Client: The target is a GIY-YIG catalytic domain-containing protein from Flavobacteriaceae: MAKLEKALEEIKIYENNFRHPNLEKLEVSGLYDLFPENGTEYKIEKSWPEQWIFCGESGIYIFLDENLEIAYIGKANHFGNRFGSYFSSGVEKKCILIQNWKTIPRYVVTVAVPLTSKFENSSLEGYLLSKIVTTDNTAENKR

My starting design is a 64-residue minibinder: MSPEKLFNRFKNWDEAIVQYRMSKEEVETLKEFAKKNGHDVDAEILEKISDDIYNFELTFRKQQ

The predicted pose of the binder on its target:
């Protein structure tokens, strides 16, 4: 199963080899910890229920397990809306993971695609999935 | 993920609804861990995946 480092490498390759050099660059987040009460050995940028990294932006998200192995690669038109469907922090803190998961996500990394090139979301997703094997990108787990 | 790790993942949420692949034996272990720690886990079979593995819908709640 591929590690986060493989995805980061492939994102750099995509940026350098397949995007016009004058386009605004892709931006890659650090780790967002979905379950901070479980503890972690990794450097964490933010943790739930802090604001989602790149909250109002679009692009690609990468769900990771405890070992930074890639569970799922998806796209979002608005990261905050997408992640808010899984995790809510109002009066009650609720978690809803109602997909046929083989790997429960622990962390998420986001890749912001500039809004001026938002049409690239599907291409970047397809590129990454052509290079990376995940546990949960199956026909059953469409978005 | 082991039943104990799964319980520890969700024990601090007011409610968690999770679909996950487990054996019936693993679900019983999970329910026992939850009960010992003041929680209830409801489990419903949604789909048989293989001879020993089912996709369960699990609902985690703290006992009141």
């Amino acid at each position: 199963m591929a590690k986060l480092e493989k995805a980061l490498e492939e994102i750099k390759i995509y940026e350098n080899n397949f995007r016009h050099p004058n386009l605004e660059k892709l931006e890659v987040s650090g780790l967002y910890d979905l379950f901070p009460e479980n503890g972690t050995e990794y450097k964490i940028e933010k943790s739930w229920p802090e604001q989602w990294i790149f909250c109002g932006e679009s692009g690609i998200y990468i769900f990771l397990d405890e070992n930074l192995e890639i569970a799922y690669i998806g796209k979002a038109n608005h990261f905050g809306n997408r992640f808010g469907s899984y995790f809510s922090s109002g009066v009650e803190k609720k978690c809803i993971l109602i997909q046929n998961w083989k790997t429960i996500p622990r962390y998420v990394v986001t890749v912001a695609v500039p809004l001026t090139s938002k049409f690239e979301n599907s291409s970047l997703e397809g590129y990454l999935l052509s290079k990376i094997v995940t546990t949960d990108n199956t026909a059953e787990n469409k978005r | 993920m082991s039943p104990e790790k799964l319980f520890n993942r969700f024990k601090n949420w007011d409610e968690a609804i999770v679909q996950y692949r487990m054996s019936k034996e693993e679900v019983e272990t999970l329910k026992e861990f939850a009960k010992k720690n003041g929680h209830d886990v409801d489990a419903e079979i949604l789909e048989k995946i293989s001879d020993d593995i089912y996709n369960f819908e699990l609902t985690f709640r703290k006992q009141q």

Where does it sit?

Consultant: Its first strand pairs with the target's strand around C95 and L97. Its first helix and the following loop cover target F35, W48, F87 and I104. All structures and outcomes here are computed, not measured in experiments.

Client: What about V18K? Binder V18, in the first strand, only grazes target L97 and I104.

Consultant: It is predicted to be deleterious, so the starting design stays as the template. No reliable pose emerges; a charge may be unwelcome beside those nonpolar residues.

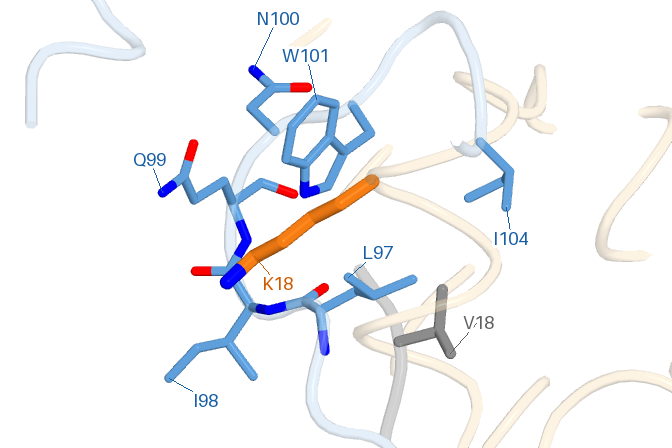
V18K overlaid on the earlier pose near target L97 and I104, with the old side chain gray, the new one orange and the target blue. Dashes in these pictures mark polar contacts in a single prediction; a bond that most other predictions lack is treated as absent in the text.

Client: And W13F? The binder's loop tryptophan rests against target F35, W48, F87, K93, K94 and C95.

Consultant: The prediction is strongly beneficial, and this becomes the template. Phenylalanine touches the same residues, although binder E15 loses its salt bridge to target K94. The smaller ring probably fits this aromatic pocket more comfortably.

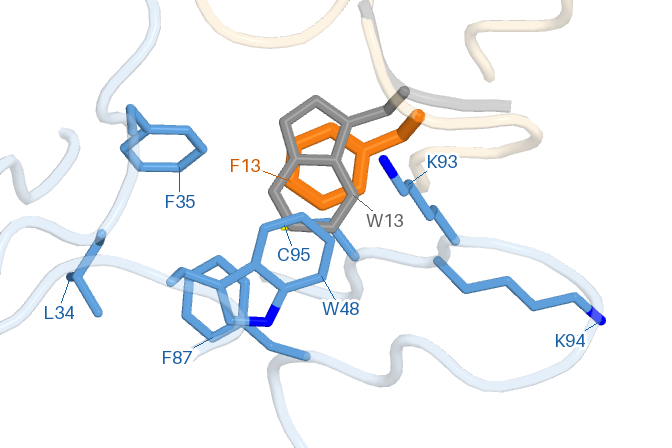
W13F among target F35, W48, F87 and C95.

Client: E57L changes a residue in the binder's third strand that hardly reaches target I98.

Consultant: That is predicted to be strongly deleterious, with no dependable pose. So faint a contact doesn't explain the result.

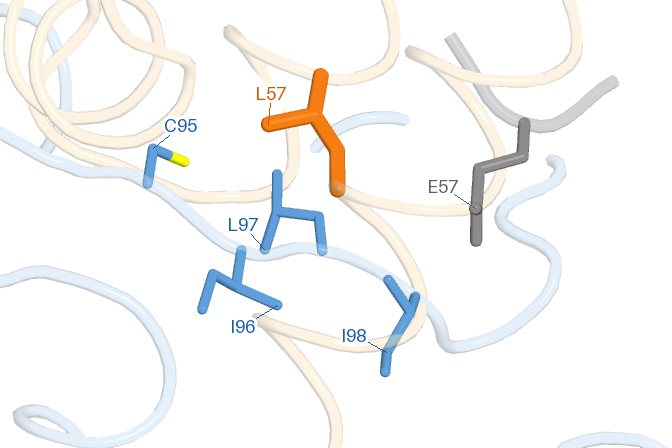
E57L overlaid on the earlier pose near target I96 and I98.

Client: What of R9I+F13R? Binder F13 fills that pocket, while R9, in the first helix, touches target F35, I104 and R106, forms a salt bridge with E66 and hydrogen-bonds to the P105 backbone.

Consultant: The pair is predicted to be strongly deleterious and cannot be placed with confidence. Burying arginine among aromatic rings is a plausible cause, but the two mutations cannot be separated.

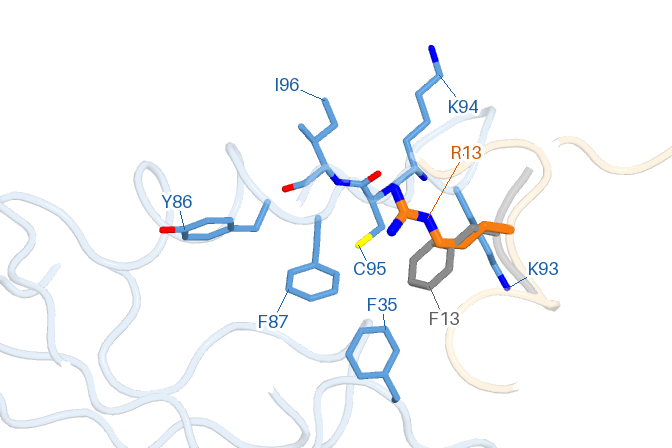
F13R overlaid on the earlier pose near target F35, F87 and C95.

Client: R21K keeps the charge in the first strand, where arginine hydrogen-bonds to target N100 and forms a salt bridge with E140.

Consultant: It is predicted to be deleterious. Lysine holds N100 but loses E140, and binder Q19 and N55 lose contacts with target W101 and N100, respectively. Arginine's reach and broad polar tip may help organize this region.

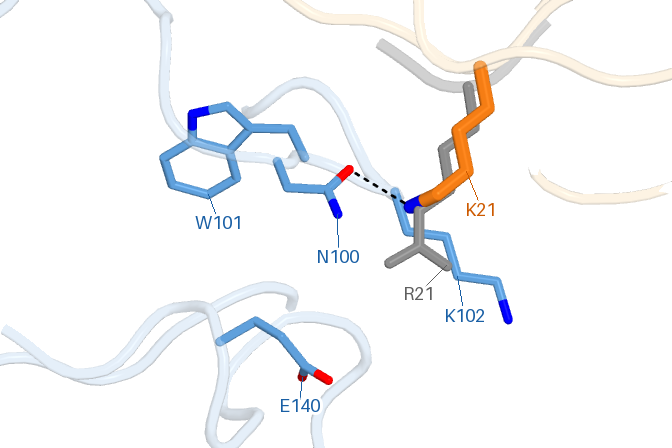
R21K near target N100, K102 and E140.

Client: How about Q19S+Y20W, in the same strand? Binder Q19 touches target I98 and bonds to the backbone of L97, N100 and W101; Y20 leans on I104.

Consultant: Together they are predicted to be beneficial, and both enter the template. S19 keeps bonds to those residues and adds the Q99 backbone, while W20 spreads over K102, T103 and I104. Binder I17 now reaches target I98 and N55 trades N100 for Q99, though R21 loses E140. A small residue may let the target loop approach while the larger ring covers it, but neither earns the credit alone.

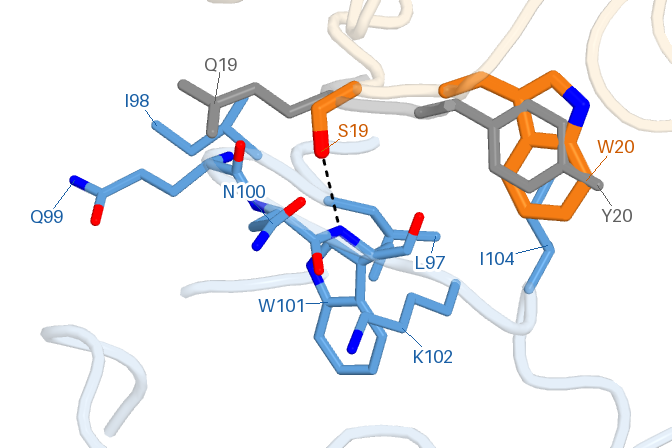
Q19S+Y20W beside target L97, I98, Q99, N100, W101, K102 and I104.

Client: What does F13W do in this template, where phenylalanine still sits against target F35, W48 and F87?

Consultant: The reversal is predicted to be strongly deleterious. The list of neighbors is unchanged, which again suggests that fit matters more than ring area.

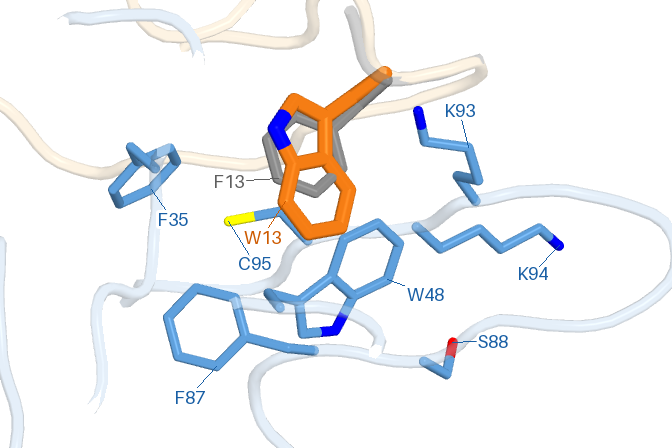
F13W among target F35, W48, F87 and C95.

Client: Consider A16P+E57D. Binder A16, in the first strand, brushes target C95, and E57 brushes I98.

Consultant: This variant is predicted to be strongly deleterious and yields no trustworthy pose. Proline could distort the pairing strand, but E57L also fared badly, so either mutation may be responsible.

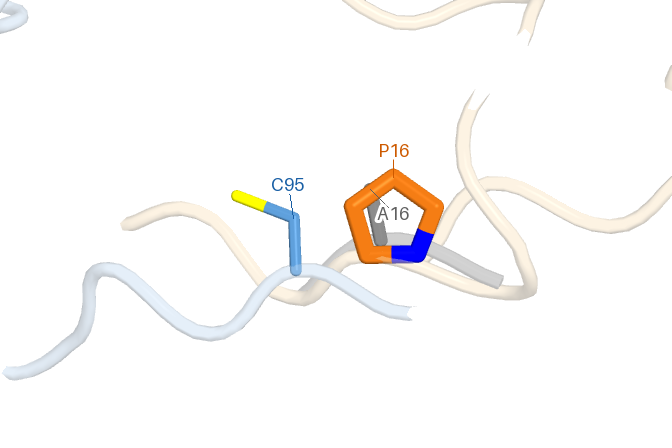
A16P overlaid on the earlier pose beside target C95.

Client: And M1L+N8D? The binder's terminal methionine lies on target I104, and N8, in the first helix, only skims N38.

Consultant: A strongly deleterious effect is predicted. L1 hardly reaches I104, and D8 still skims N38. Lost packing or a new negative charge near target E37 might contribute, but these small contact changes don't account for so large a drop.

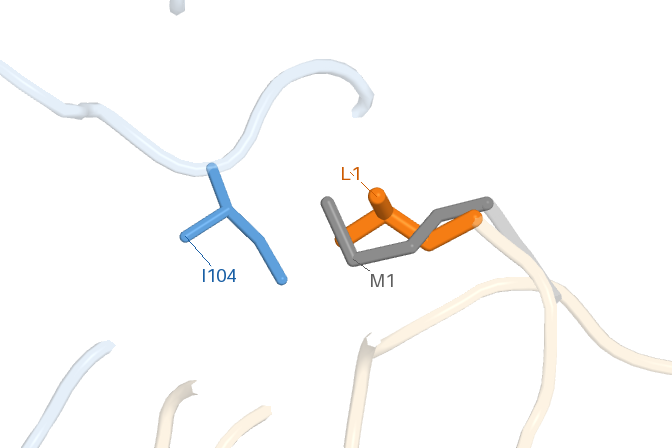
M1L beside target I104.

Client: What about R9Y? Here binder R9 touches target F35, bonds to N38 and the P105 backbone, and pairs with E66, close to the positive R106.

Consultant: It is predicted to be beneficial and is carried into the template. Tyrosine lies against F35, N38 and I104 and hydrogen-bonds to E66. Binder K5 now forms a salt bridge with E66, and L6 reaches I104. A ring with a polar tip seems to suit this mixed surface, and it removes the likely repulsion from R106.

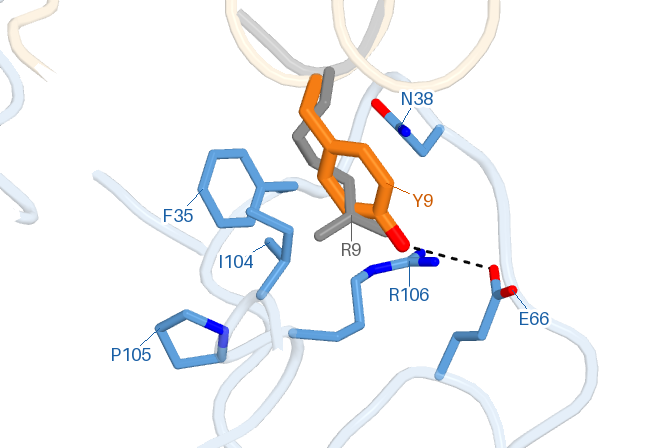
R9Y among target F35, N38, E66, I104 and R106.

Client: R21L replaces an arginine that now bonds to target N100 and lies along K102, despite their like charges.

Consultant: The predicted effect is deleterious. Leucine makes no lasting target contact, and binder S19 stops packing on Q99. Removing the like charge apparently doesn't repay the lost contacts.

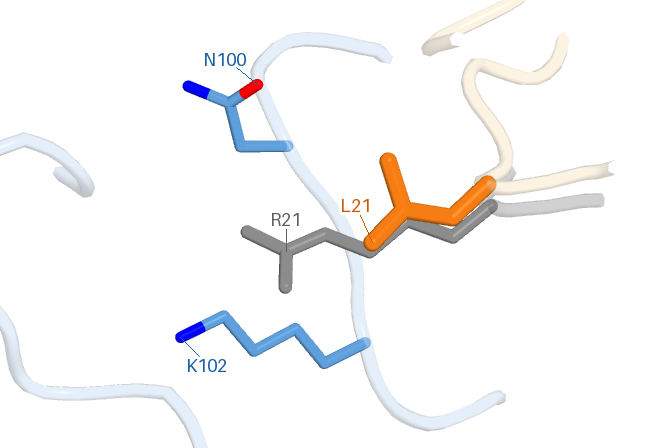
R21L near target N100 and K102.

Client: Would V18M help? The binder's valine has only a glancing contact with target L97 and I98.

Consultant: It is predicted to be deleterious. Methionine does settle on L97, but binder L6 loses target I104 and Y9 loses N38. As may be true of lysine, a long side chain here could disturb how the binder sits.

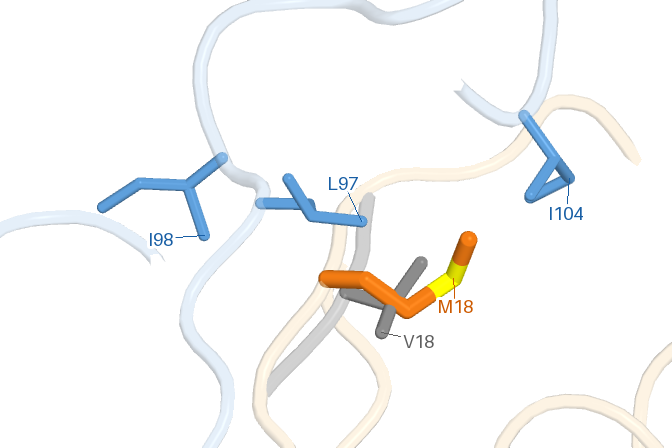
V18M near target L97, I98 and I104.

Client: N12A shortens a binder loop residue that touches and hydrogen-bonds to target E37.

Consultant: That is predicted to be neutral, so the template keeps asparagine. Alanine still touches E37, while binder Y9 loses N38. The hydrogen bond appears dispensable.

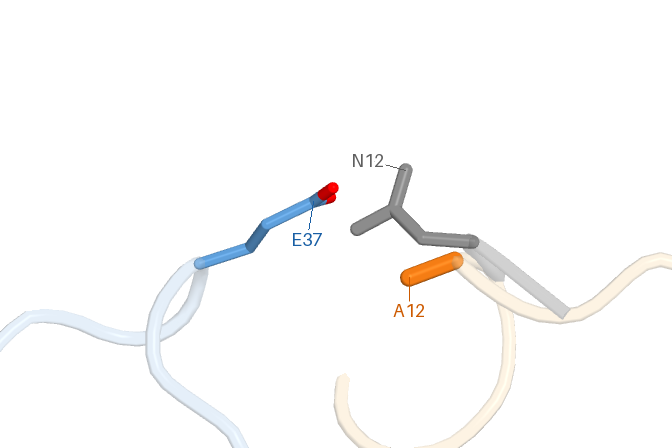
N12A beside target E37.

Client: And E15Q, in the first strand, where binder E15 pairs with the backbone of target K93 and C95?

Consultant: The prediction is again neutral, and the template is unchanged. Glutamine keeps the same bonds, which belong to the backbone and so presumably need no charge.

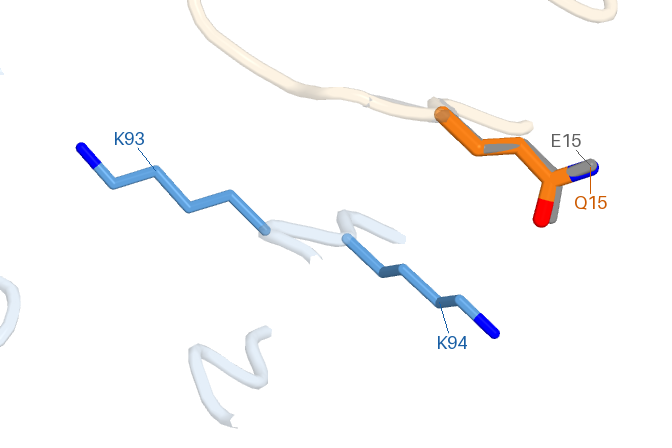
E15Q near target K93 and K94.

Client: What about N12Q, lengthening the asparagine that bonds to target E37?

Consultant: It is predicted to be deleterious. Glutamine touches F35 and E37 without the hydrogen bond, and binder S19 loses its packing on Q99 and its bond to W101. Since alanine was tolerated without the E37 bond, extra length shifting the binder is the likelier cause.

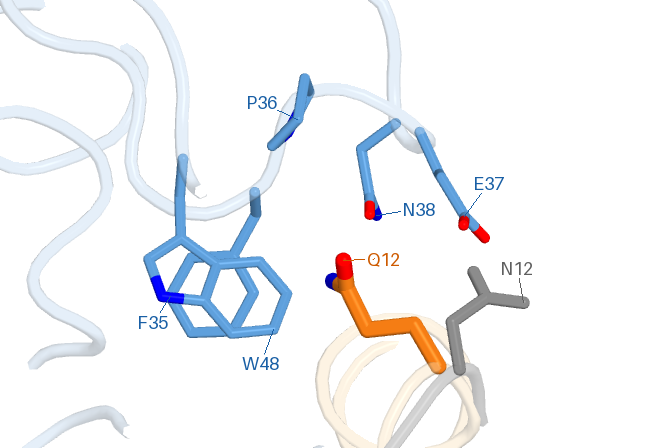
N12Q near target F35, E37 and N38.

Client: R21I puts a branched side chain where arginine meets target N100 and K102.

Consultant: This too is predicted to be deleterious. Isoleucine keeps no stable target contact, and binder S19 again loses its packing on Q99. With lysine and leucine also faring worse, the position seems to favor arginine's length and polar tip.

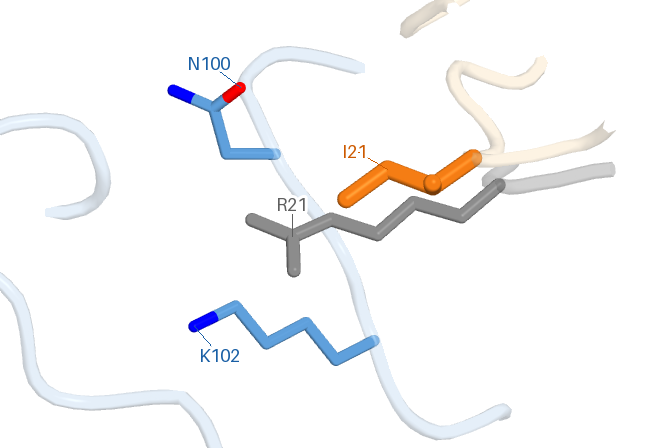
R21I near target N100 and K102.

Client: Which design comes out best overall?

Consultant: The one carrying R9Y+W13F+Q19S+Y20W, with a confidently modelled interface and a large predicted gain over the start: MSPEKLFNYFKNFDEAIVSWRMSKEEVETLKEFAKKNGHDVDAEILEKISDDIYNFELTFRKQQ

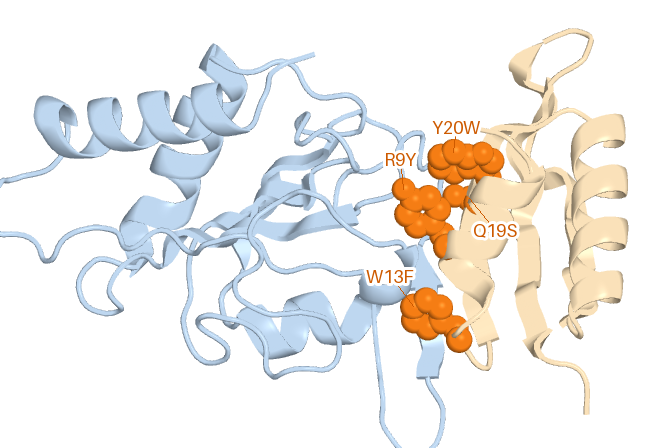
The final complex, with the target pale blue, the binder pale orange and the side chains that differ from the start as orange spheres.

Client: So what does this target want from a binder?

Consultant: The predictions favor a strand whose backbone, from binder D14 to S19, pairs with target K93, C95 and L97, with aromatic side chains alongside. Phenylalanine at binder position 13 suits the pocket of target F35, W48 and F87, while F10 covers L97 and I104. Tyrosine at 9 joins packing on F35 to a hydrogen bond with E66. At the target's Q99 to I104 loop, they favor serine at 19 together with tryptophan at 20, and arginine at 21.

Binder position 15 tolerates losing its charge, and 12 accepts alanine. The predictions argue against tryptophan at 13, longer side chains at 12 and 18, lysine or aliphatic residues at 21, and leucine at 57. Arginine at 13, proline at 16 and the mutations at 1 and 8 also warrant caution, although each appears only as part of a pair.